User: The target is an ABM domain-containing protein from Gordonia amarae: MSPDLAVSAVQELAQLTIVPGSAGEFEAAFGKVLPALRSASGCLGAELLRSVDVPDTYVLRVDWARLEDHTEHFPASEAGQQVFEVLKSYCAGPPHVIHVATAGVNG
The starting antibody Fv is: VH: EVQLVESGGGLVQPGGSLRLSCATSGYTFTLYAIHWMRQAPGKGLEWVAGIGPRSEITSHNQRFMDRFTISVDKSTSTAYMQMNSLRAEDTAVYYCARGRKGFLPSGGSGFQVWGQGTLVTVSS VL: DIQMTQSPSSLSASVGDRVTITCRASQDVSFLLNWYQQKPGKAPKLLIYYADWLESGVPSRFSGSGSGTDYTLTISSLQPEDFATYYCQQGRKVPLTFGQGTKVEIK

The predicted pose of the binder on its target:
């Protein structure tokens, strides 16, 4: 990672598998914490995407100004705790998380 | 393979100083927090401190704040703990460990990878 | 500080037995509760994280449960290699704290 002067935004993609039968409750609960996530330091935007072809499956997409805003600051924050509690209550197993940036080949 | 290797332990007199090193390999150093734990002989585990390697922000067990300082060197993928004013009760095996990758709090996600530990003995 | 109290401090059991170890936190840790196994002369090994999610490579005879202040590690059918000391650890608040340990002996 280059220590250049420009801030390099990254996108968190978290695949969530929800306990079967809980999707409506999950969406309602996540909607309540979404404002806190969107207000977290370094968060540039967040949305919860529902899979149209795999039941009980979502992708949480969050744009971060810097990787450490998600990997170091968010976990220590109150917003991080609020989101964690919702995800822990509804996820059937561990989320699968990657961080991506625009590849240079996009035209 | 992910590896953490502690070094720098040894015998030191009370009031002395040591610097412990935690050399890491097999993963991207700046993606994960590094934590230090200790275990006195025959005793349980105690968390000492942790550091976020990109921000270099530290958290400390208040019991050690004024004597133990942690740091990182990103260019060598190494974490350090400087231990000053050592006392007999600081005799322990010291471990470094790395948390899990993910959306959840690093210290709350458990310490997934541990070094084998380095023994510090403080004795006259 | 959040104190973590394990029960029992030690136990003896036969191969094949169901073993239960409990961990009580002095305040709510909201599922931020992890379990470790440590054998003599070795570093701890993570078994369970977030109260009930099994770490990769850990045998399915290990399971976790609980919420709030009360958590449990269960070994459904004790094996000879499970002779070890087990620790719980809370990740909710700094300082991160461990239980005092539970030594499991095969009789």
């Amino acid at each position: 990672m280059s220590p250049d002067l420009a801030v390099s935004a990254v996108q968190e993609l978290a695949q969530l598998t929800i306990v079967p039968g809980s999707a409506g409750e999950f969406e309602a609960a996540f909607g309540k914490v979404l404002p806190a996530l969107r207000s977290a330091s370094g968060c540039l935007g967040a949305e919860l995407l529902r899979s149209v072809d795999v039941p009980d499956t979502y992708v949480l997409r969050v744009d971060w100004a810097r990787l450490e805003d998600h990997t170091e600051h968010f976990p220590a924050s109150e917003a991080g705790q609020q989101v964690f509690e919702v995800l822990k209550s509804y996820c059937a197993g561990p989320p699968h998380v990657i961080h991506v940036a625009t590849a240079g080949v996009n035209g | 393979e992910v590896q953490l290797v502690e070094s720098g332990g040894g015998l030191v007199q009370p009031g002395g100083s040591l610097r412990l090193s935690c050399a890491t390999s097999g993963y991207t150093f700046t993606l994960y927090a590094i934590h230090w734990m200790r275990q006195a002989p025959g005793k349980g585990l105690e968390w000492v401190a942790g550091i976020g390697p990109r921000s270099e922000i530290t958290s400390h067990n208040q019991r050690f704040m004024d004597r133990f300082t942690i740091s990182v060197d990103k260019s060598t993928s190494t974490a350090y703990m400087q231990m000053n004013s050592l006392r007999a009760e600081d005799t322990a095996v010291y471990y470094c460990a790395r948390g899990r990758k993910g959306f959840l709090p690093s210290g709350g996600s458990g310490f997934q990878v541990w070094g084998q530990g380095t023994l510090v003995t403080v004795s006259s | 500080d959040i104190q973590m109290t394990q029960s029992p401090s030690s136990l003896s059991a036969s191969v094949g037995d169901r073993v239960t170890i409990t961990c009580r936190a002095s305040q709510d840790v909201s599922f931020l509760l992890n379990w470790y196994q440590q054998k003599p002369g070795k570093a701890p090994k993570l078994l369970i994280y977030y109260a009930d999610w099994l770490e990769s490579g850990v045998p399915s005879r290990f399971s976790g449960s609980g919420s709030g202040t009360d958590y449990t590690l269960t070994i459904s059918s004790l094996q000879p290699e499970d002779f070890a000391t087990y620790y719980c650890q809370q990740g909710r608040k700094v300082p991160l704290t461990f239980g005092q340990g539970t030594k499991v002996e095969i009789k």
Where does it sit?

Advisor: It covers a helical face of the target, from Leu67 to Lys88, and the following loop around Pro94. Numbering is sequential along each chain; antibody residues are marked heavy or light, and all others are the target's. The structures and binding effects here are predicted, not measured.

User: The first mutant combines heavy Gly52Ile, Pro53Thr, Lys101Pro and Ser106Ala. The first two positions graze Glu72, the third Val97 and His99, the fourth Pro75. Which way does affinity move?

Advisor: Sharply downward, by prediction, with no reliable pose. Swapping glycine and proline may distort CDR-H2 and CDR-H3, but no single substitution can be blamed.

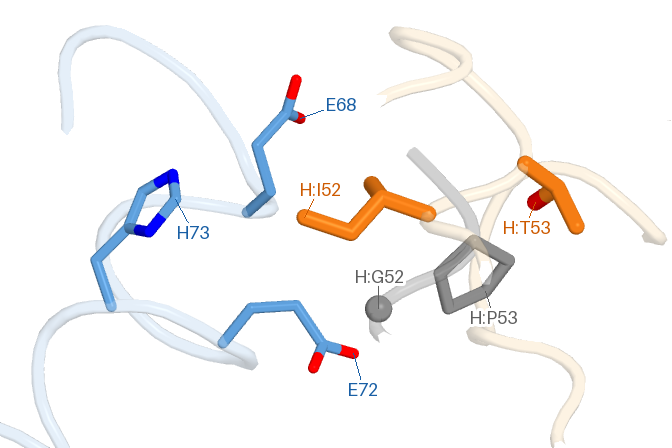
Heavy Gly52Ile and Pro53Thr near target Glu68, Glu72 and His73, with old side chains gray, new ones orange and target residues blue. Only one of the repeated predictions is pictured each time, with dashes for its possible hydrogen bonds; some don't hold up in repeat predictions, and the text doesn't count them.

User: Light Tyr50 in CDR-L2 lies against Phe84 and Lys88, with a backbone hydrogen bond to the latter. How does Tyr50Ala change binding?

Advisor: It boosts predicted binding, so this becomes the parent sequence. Alanine keeps both Lys88 interactions, suggesting the ring is dispensable and perhaps crowds this spot. Heavy Lys101 gains contact with His99, while light Trp53 loses Cys91.

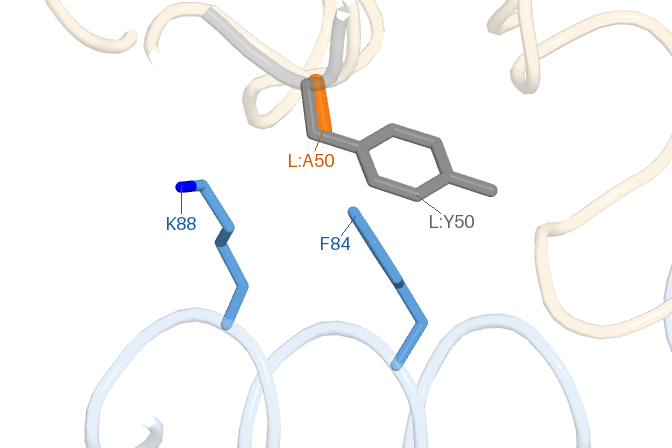
Light Tyr50Ala beside target Phe84 and Lys88.

User: Next come heavy Gly102Arg with light Ser30Ala and Tyr49Ile. The glycine brushes His70 and Pro75, the serine hydrogen-bonds to Glu85, and the tyrosine rests on Pro94. What is the expected outcome?

Advisor: Binding is likely impaired. The arginine makes only glancing contacts, alanine cannot hydrogen-bond to Glu85, and isoleucine hardly reaches Pro94. Either loss could contribute.

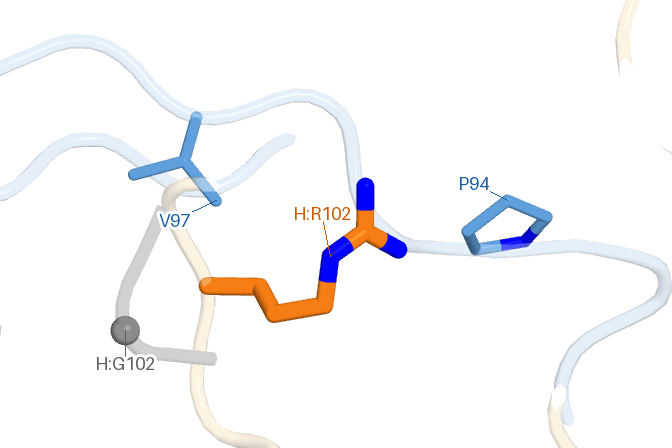
Heavy Gly102Arg near target Pro94 and Val97, with the old binder laid onto the new pose.

User: Heavy Gly52 grazes Glu72, heavy Pro105 grazes Pro75 and Gln81, and light Phe31 packs against Phe84 and Lys88. Do heavy Gly52Arg and Pro105Asn with light Phe31Glu strengthen binding?

Advisor: No, predicted binding weakens greatly, and the pose is uncertain. Arginine may not fit the glycine's space, and glutamate is a poor replacement for a ring in nonpolar packing.

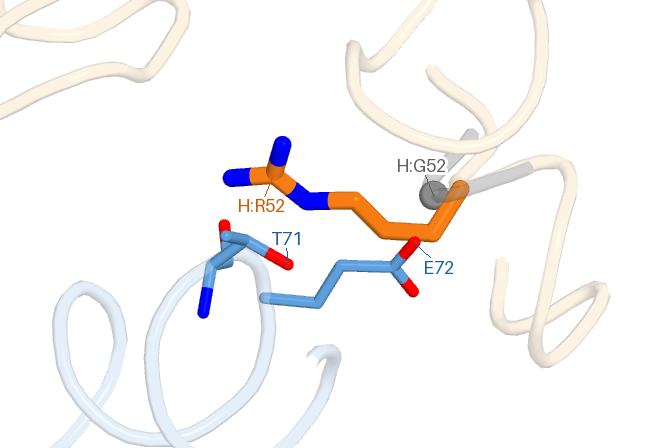
Heavy Gly52Arg near target Thr71 and Glu72, laid onto the parent's pose.

User: Light Ser30 in CDR-L1 hydrogen-bonds to Glu85. Where does Ser30Arg alone take affinity?

Advisor: Essentially nowhere, by prediction, so the parent sequence stays. Arginine forms salt bridges with Glu78 and Glu85 and leans on Gln81, while light Arg92 loses its packing there. That trade, or the cost of shedding water from charged groups, may cancel the gain.

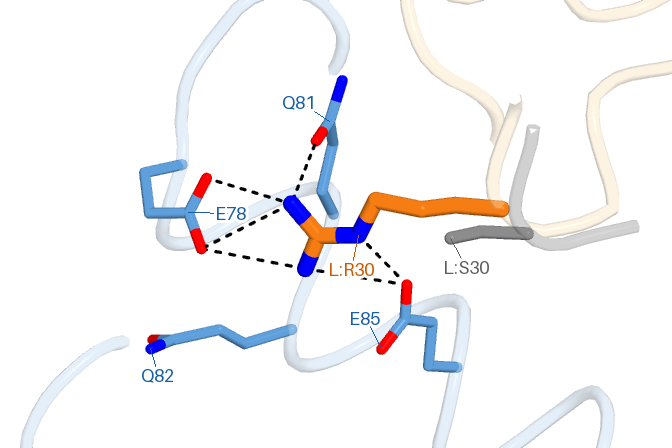
Light Ser30Arg among target Glu78, Gln81, Gln82 and Glu85.

User: Heavy Arg54 touches Leu67, pairs with Glu68 and has a backbone hydrogen bond to Glu72. Light Phe31 contacts Phe84 and Lys88, and light Ala50 contacts Lys88. What do heavy Arg54Tyr with light Phe31Glu and Ala50Glu do?

Advisor: They severely erode predicted binding, leaving no trustworthy pose. Removing a salt bridge and putting acids near the nonpolar Phe84 are both plausible causes.

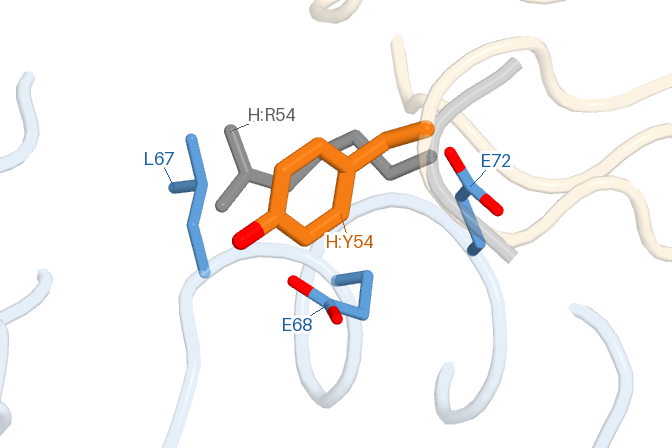
Heavy Arg54Tyr near target Leu67, Glu68 and Glu72, laid onto the parent's pose.

User: What is expected of heavy Leu31Thr, Arg54Leu, Ser55Met and Ile57Leu? Originally these touch Leu67, pair with Glu68, hydrogen-bond to Glu72 and brush His73, respectively.

Advisor: Binding is likely much impaired, with no dependable pose. Leucine and methionine offer neither charge nor hydroxyl to the two glutamates, which probably undermines CDR-H2's hold.

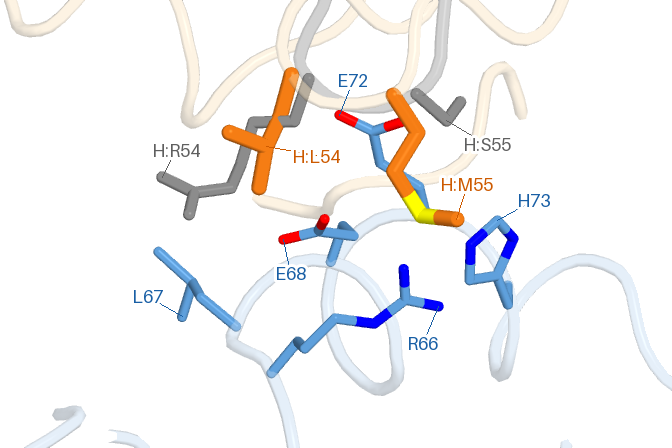
Heavy Arg54Leu and Ser55Met near target Arg66, Leu67, Glu68, Glu72 and His73, laid onto the parent's pose.

User: Light Asp52 forms a salt bridge with Lys88. Does Asp52Tyr bring stronger binding?

Advisor: No, predicted binding falls steeply, and no convincing pose remains. This lone substitution suggests that Lys88 needs its acidic partner, though tyrosine's bulk may also hurt.

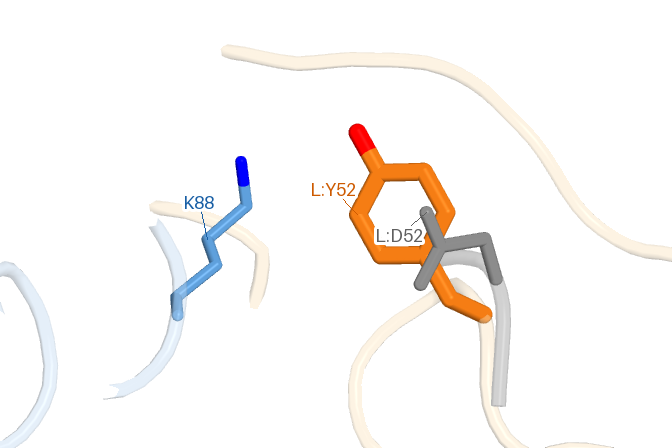
Light Asp52Tyr beside target Lys88.

User: Consider heavy Ile57Lys and Leu104Ala with light Ser30Arg and Leu32Met. The isoleucine brushes His73, both leucines contact Phe84, and the serine bonds to Glu85. Which way does affinity go?

Advisor: Upward, by prediction, and all four enter the parent sequence. Heavy Lys57 lies against His73, and heavy Ala104 still meets Phe84. Light Met32 spans Gln81 and Phe84, while light Arg30 bridges Glu78 and Glu85 and hydrogen-bonds to Gln81. Light Ala50 loses its Lys88 hydrogen bond. Since the arginine alone changes little, the gain probably needs some of the other substitutions.

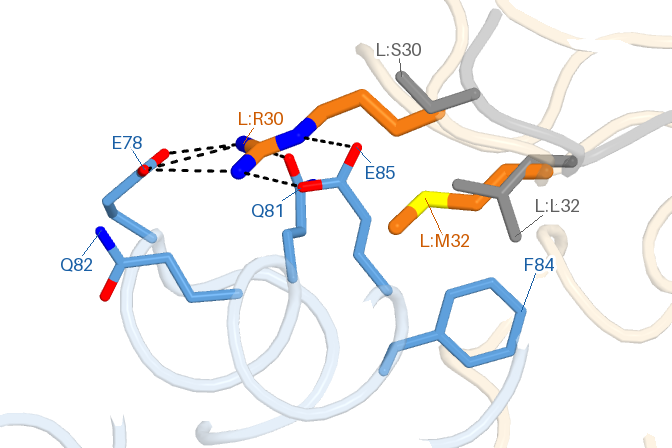
Light Ser30Arg and Leu32Met near target Glu78, Gln81, Gln82, Phe84 and Glu85.

User: Heavy Ser55 hydrogen-bonds to Glu72 through side chain and backbone. How does Ser55Tyr affect binding?

Advisor: It greatly erodes predicted binding. Tyrosine reaches Arg66 and Glu68 but abandons Glu72, and heavy Arg54 loses both its Leu67 contact and its Glu72 bond. A small polar residue seems necessary to seat this loop.

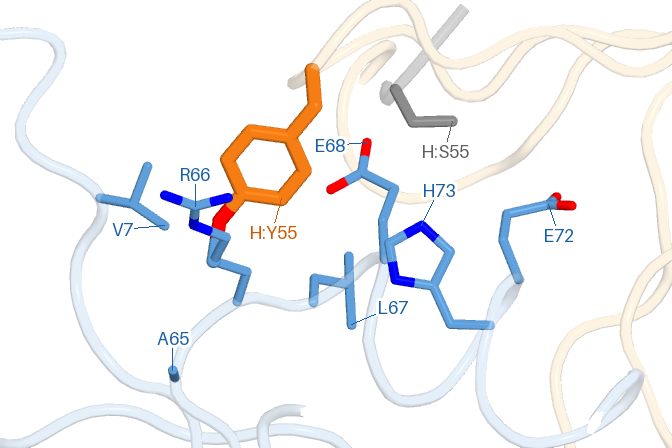
Heavy Ser55Tyr with target residues including Arg66, Leu67, Glu68 and Glu72.

User: In CDR-H3, heavy Pro105 rests on Pro75 and Phe84, Ser106 grazes Pro75, and Phe111 has no persistent target contact. What is expected of heavy Pro105Glu, Ser106Gly and Phe111Asp?

Advisor: Binding is likely improved, and this becomes the parent sequence. The pose shifts: heavy Glu105 makes a backbone-to-backbone hydrogen bond with Pro95, and light Ala50 regains its Lys88 bond. The other two make no lasting contact. Replacing proline frees a backbone NH and glycine adds flexibility, which may let the loop resettle, though the credit cannot be divided.

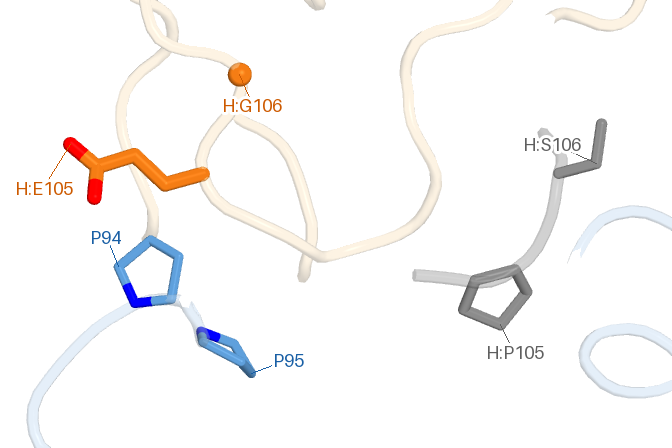
Heavy Pro105Glu and Ser106Gly near target Pro94 and Pro95, with the old binder laid onto the new pose.

User: Heavy Gly52 grazes Glu72, heavy Lys57 contacts His73, and light Trp53 covers Lys88, Gly93, Pro94 and Pro95. Do heavy Gly52Ile and Lys57Ile with light Trp53Lys bind more strongly?

Advisor: No, predicted binding is far weaker, without a credible pose. Lysine would replace a broad ring with a positive charge beside Lys88, and the heavy-chain glycine again gives way to something bulky.

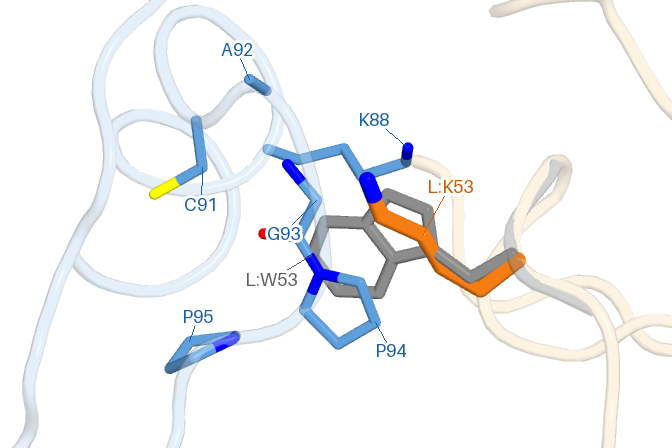
Light Trp53Lys near target Lys88 and the Cys91–Pro95 loop, laid onto the parent's pose.

User: Take heavy Gly52Trp and Phe103Leu with light Arg30Lys and Asp52Glu. The old residues respectively graze Glu72, contact Phe84, bridge Glu78 and Glu85, and pair with Lys88. Where does affinity move?

Advisor: Far downward, by prediction, with the pose unresolved. Three substitutions are fairly conservative, making tryptophan in a glycine's space the natural suspect, though it is not isolated.

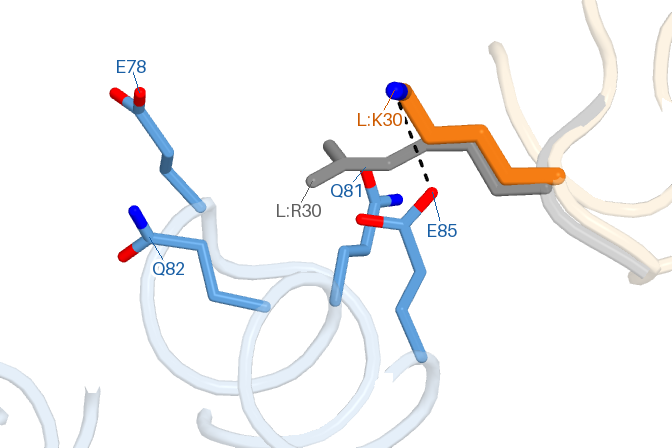
Light Arg30Lys near target Glu78, Gln81, Gln82 and Glu85.

User: Heavy Asp111Phe with light Arg30Ser and Met32Leu restores three starting residues. The aspartate has no stable contact, the arginine holds Glu78, Gln81 and Glu85, and the methionine touches Gln81 and Phe84. What happens to binding?

Advisor: It erodes markedly in the prediction. Serine loses both salt bridges, leucine keeps only Phe84, and heavy Lys57 leaves His73. Extra packing by heavy Leu31 and Phe103 does not compensate. The light-chain arginine may matter more in this shifted pose than it does alone.

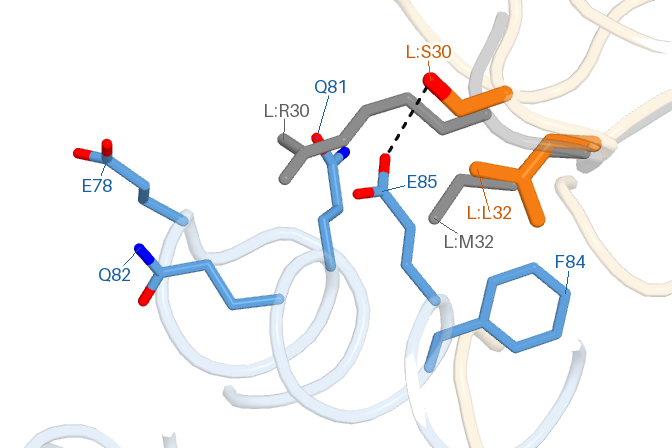
Light Arg30Ser and Met32Leu near target Glu78, Gln81, Gln82, Phe84 and Glu85.

User: What is expected of heavy Glu105Phe with light Arg30His and Trp53Phe? These positions currently bond to Pro95, bridge the two glutamates, and cover Lys88 and the Pro94 loop.

Advisor: Binding is likely much impaired. Heavy Phe105 loses the backbone bond, light His30 hydrogen-bonds to Glu85 without salt bridges, and light Phe53 misses Pro95. These losses probably add up.

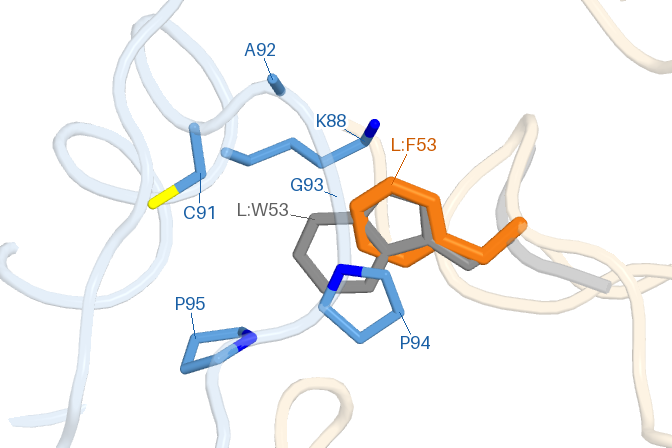
Light Trp53Phe near target Lys88 and the Cys91–Pro95 loop.

User: Heavy Thr30 has no regular contact. Light Arg30 bridges Glu78 and Glu85, light Ala51 grazes Lys88, and light Arg92 hydrogen-bonds to Gln81. Do heavy Thr30Asp with light Arg30Thr, Ala51Lys and Arg92Asn strengthen binding?

Advisor: No, predicted binding drops heavily. Threonine and asparagine lose the arginines' salt bridges and hydrogen bonds. The aspartate approaches Glu72 and the lysine meets Lys88, so like charges may add to the damage.

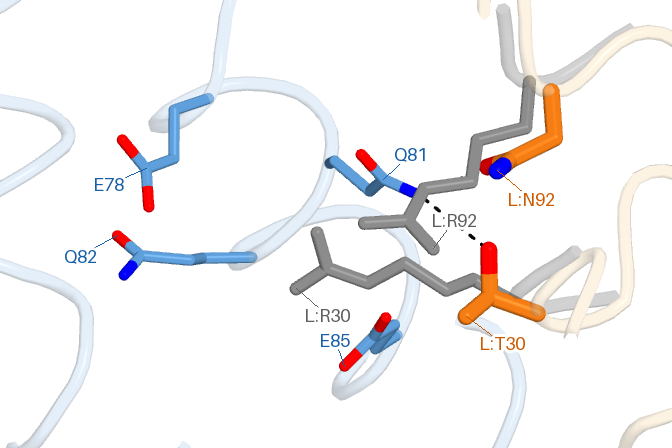
Light Arg30Thr and Arg92Asn near target Glu78, Gln81, Gln82 and Glu85.

User: Which way does affinity move with heavy Phe103Leu and light Arg30Lys and Arg92Ser, whose old side chains engage Phe84, the two glutamates and Gln81, respectively?

Advisor: Downward, by prediction. Leucine scarcely reaches Phe84, and serine keeps only the backbone bond to Gln81. Lysine touches Glu85 but forms neither salt bridge, suggesting that arginine's broad, forked tip matters beyond its charge.

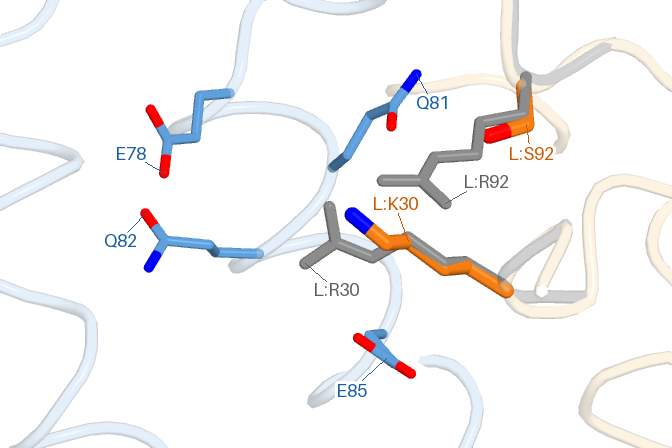
Light Arg30Lys and Arg92Ser near target Glu78, Gln81, Gln82 and Glu85.

User: Heavy Pro53 grazes Glu72, heavy Ala104 now contacts Val97, and light Arg30 and Asp52 hold their salt bridges. How do heavy Pro53Ser and Ala104Val with light Arg30Ile and Asp52Leu change binding?

Advisor: They sharply erode predicted binding, and no reliable pose emerges. Nonpolar side chains would leave Glu78, Glu85 and Lys88 without these partners, a likely cause.

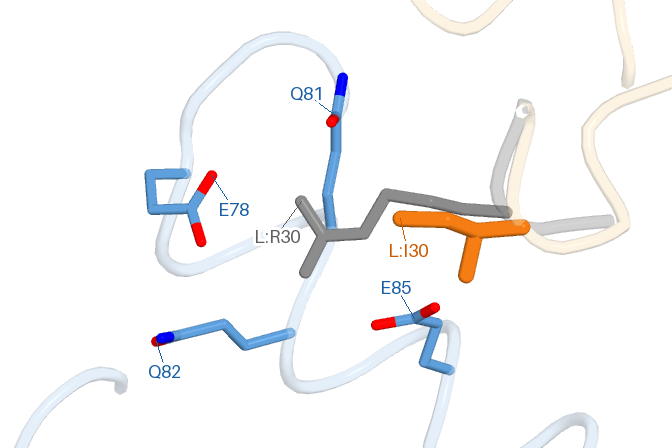
Light Arg30Ile near target Glu78, Gln81, Gln82 and Glu85, laid onto the parent's pose.

User: Which design is best overall?

Advisor: The one carrying heavy Ile57Lys, Leu104Ala, Pro105Glu, Ser106Gly and Phe111Asp with light Ser30Arg, Leu32Met and Tyr50Ala. It is predicted to bind far better than the start, with a confidently modelled interface: VH: EVQLVESGGGLVQPGGSLRLSCATSGYTFTLYAIHWMRQAPGKGLEWVAGIGPRSEKTSHNQRFMDRFTISVDKSTSTAYMQMNSLRAEDTAVYYCARGRKGFAEGGGSGDQVWGQGTLVTVSS VL: DIQMTQSPSSLSASVGDRVTITCRASQDVRFMLNWYQQKPGKAPKLLIYAADWLESGVPSRFSGSGSGTDYTLTISSLQPEDFATYYCQQGRKVPLTFGQGTKVEIK

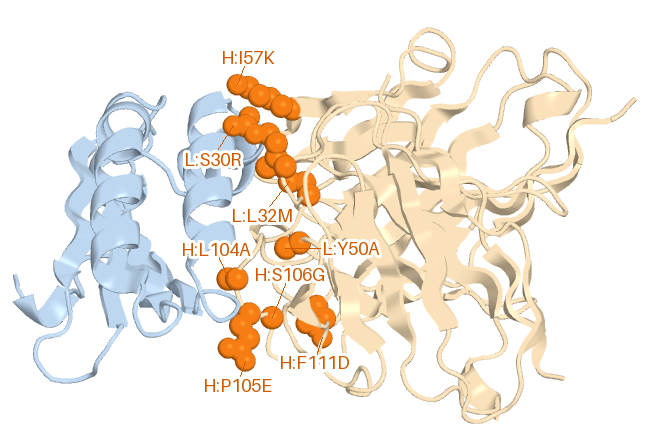
The whole final complex, with the target pale blue, the binder pale orange and side chains that differ from the start as orange spheres.

User: What does this target want from a binder?

Advisor: The predictions favor matched charges around a nonpolar center. Glu68 and Glu72 suit heavy Arg54 and a small polar heavy Ser55, with heavy Lys57 against His73. Lys88 suits light Asp52, with a small light Ala50 nearby. Glu78, Gln81 and Glu85 suit light Arg30 and Arg92, although the former brings no gain alone.

Phe84 takes nonpolar packing from heavy Phe103 and light Phe31 and Met32. The Pro94 loop favors the broad ring of light Trp53 and a backbone bond from heavy Glu105, with heavy Ala104 against Val97.

The clearest predicted penalties come from tyrosine at heavy 55 or light 52. Evidence from combined substitutions also argues against enlarging heavy Gly52, placing an acid at light 31, or replacing the interface arginines.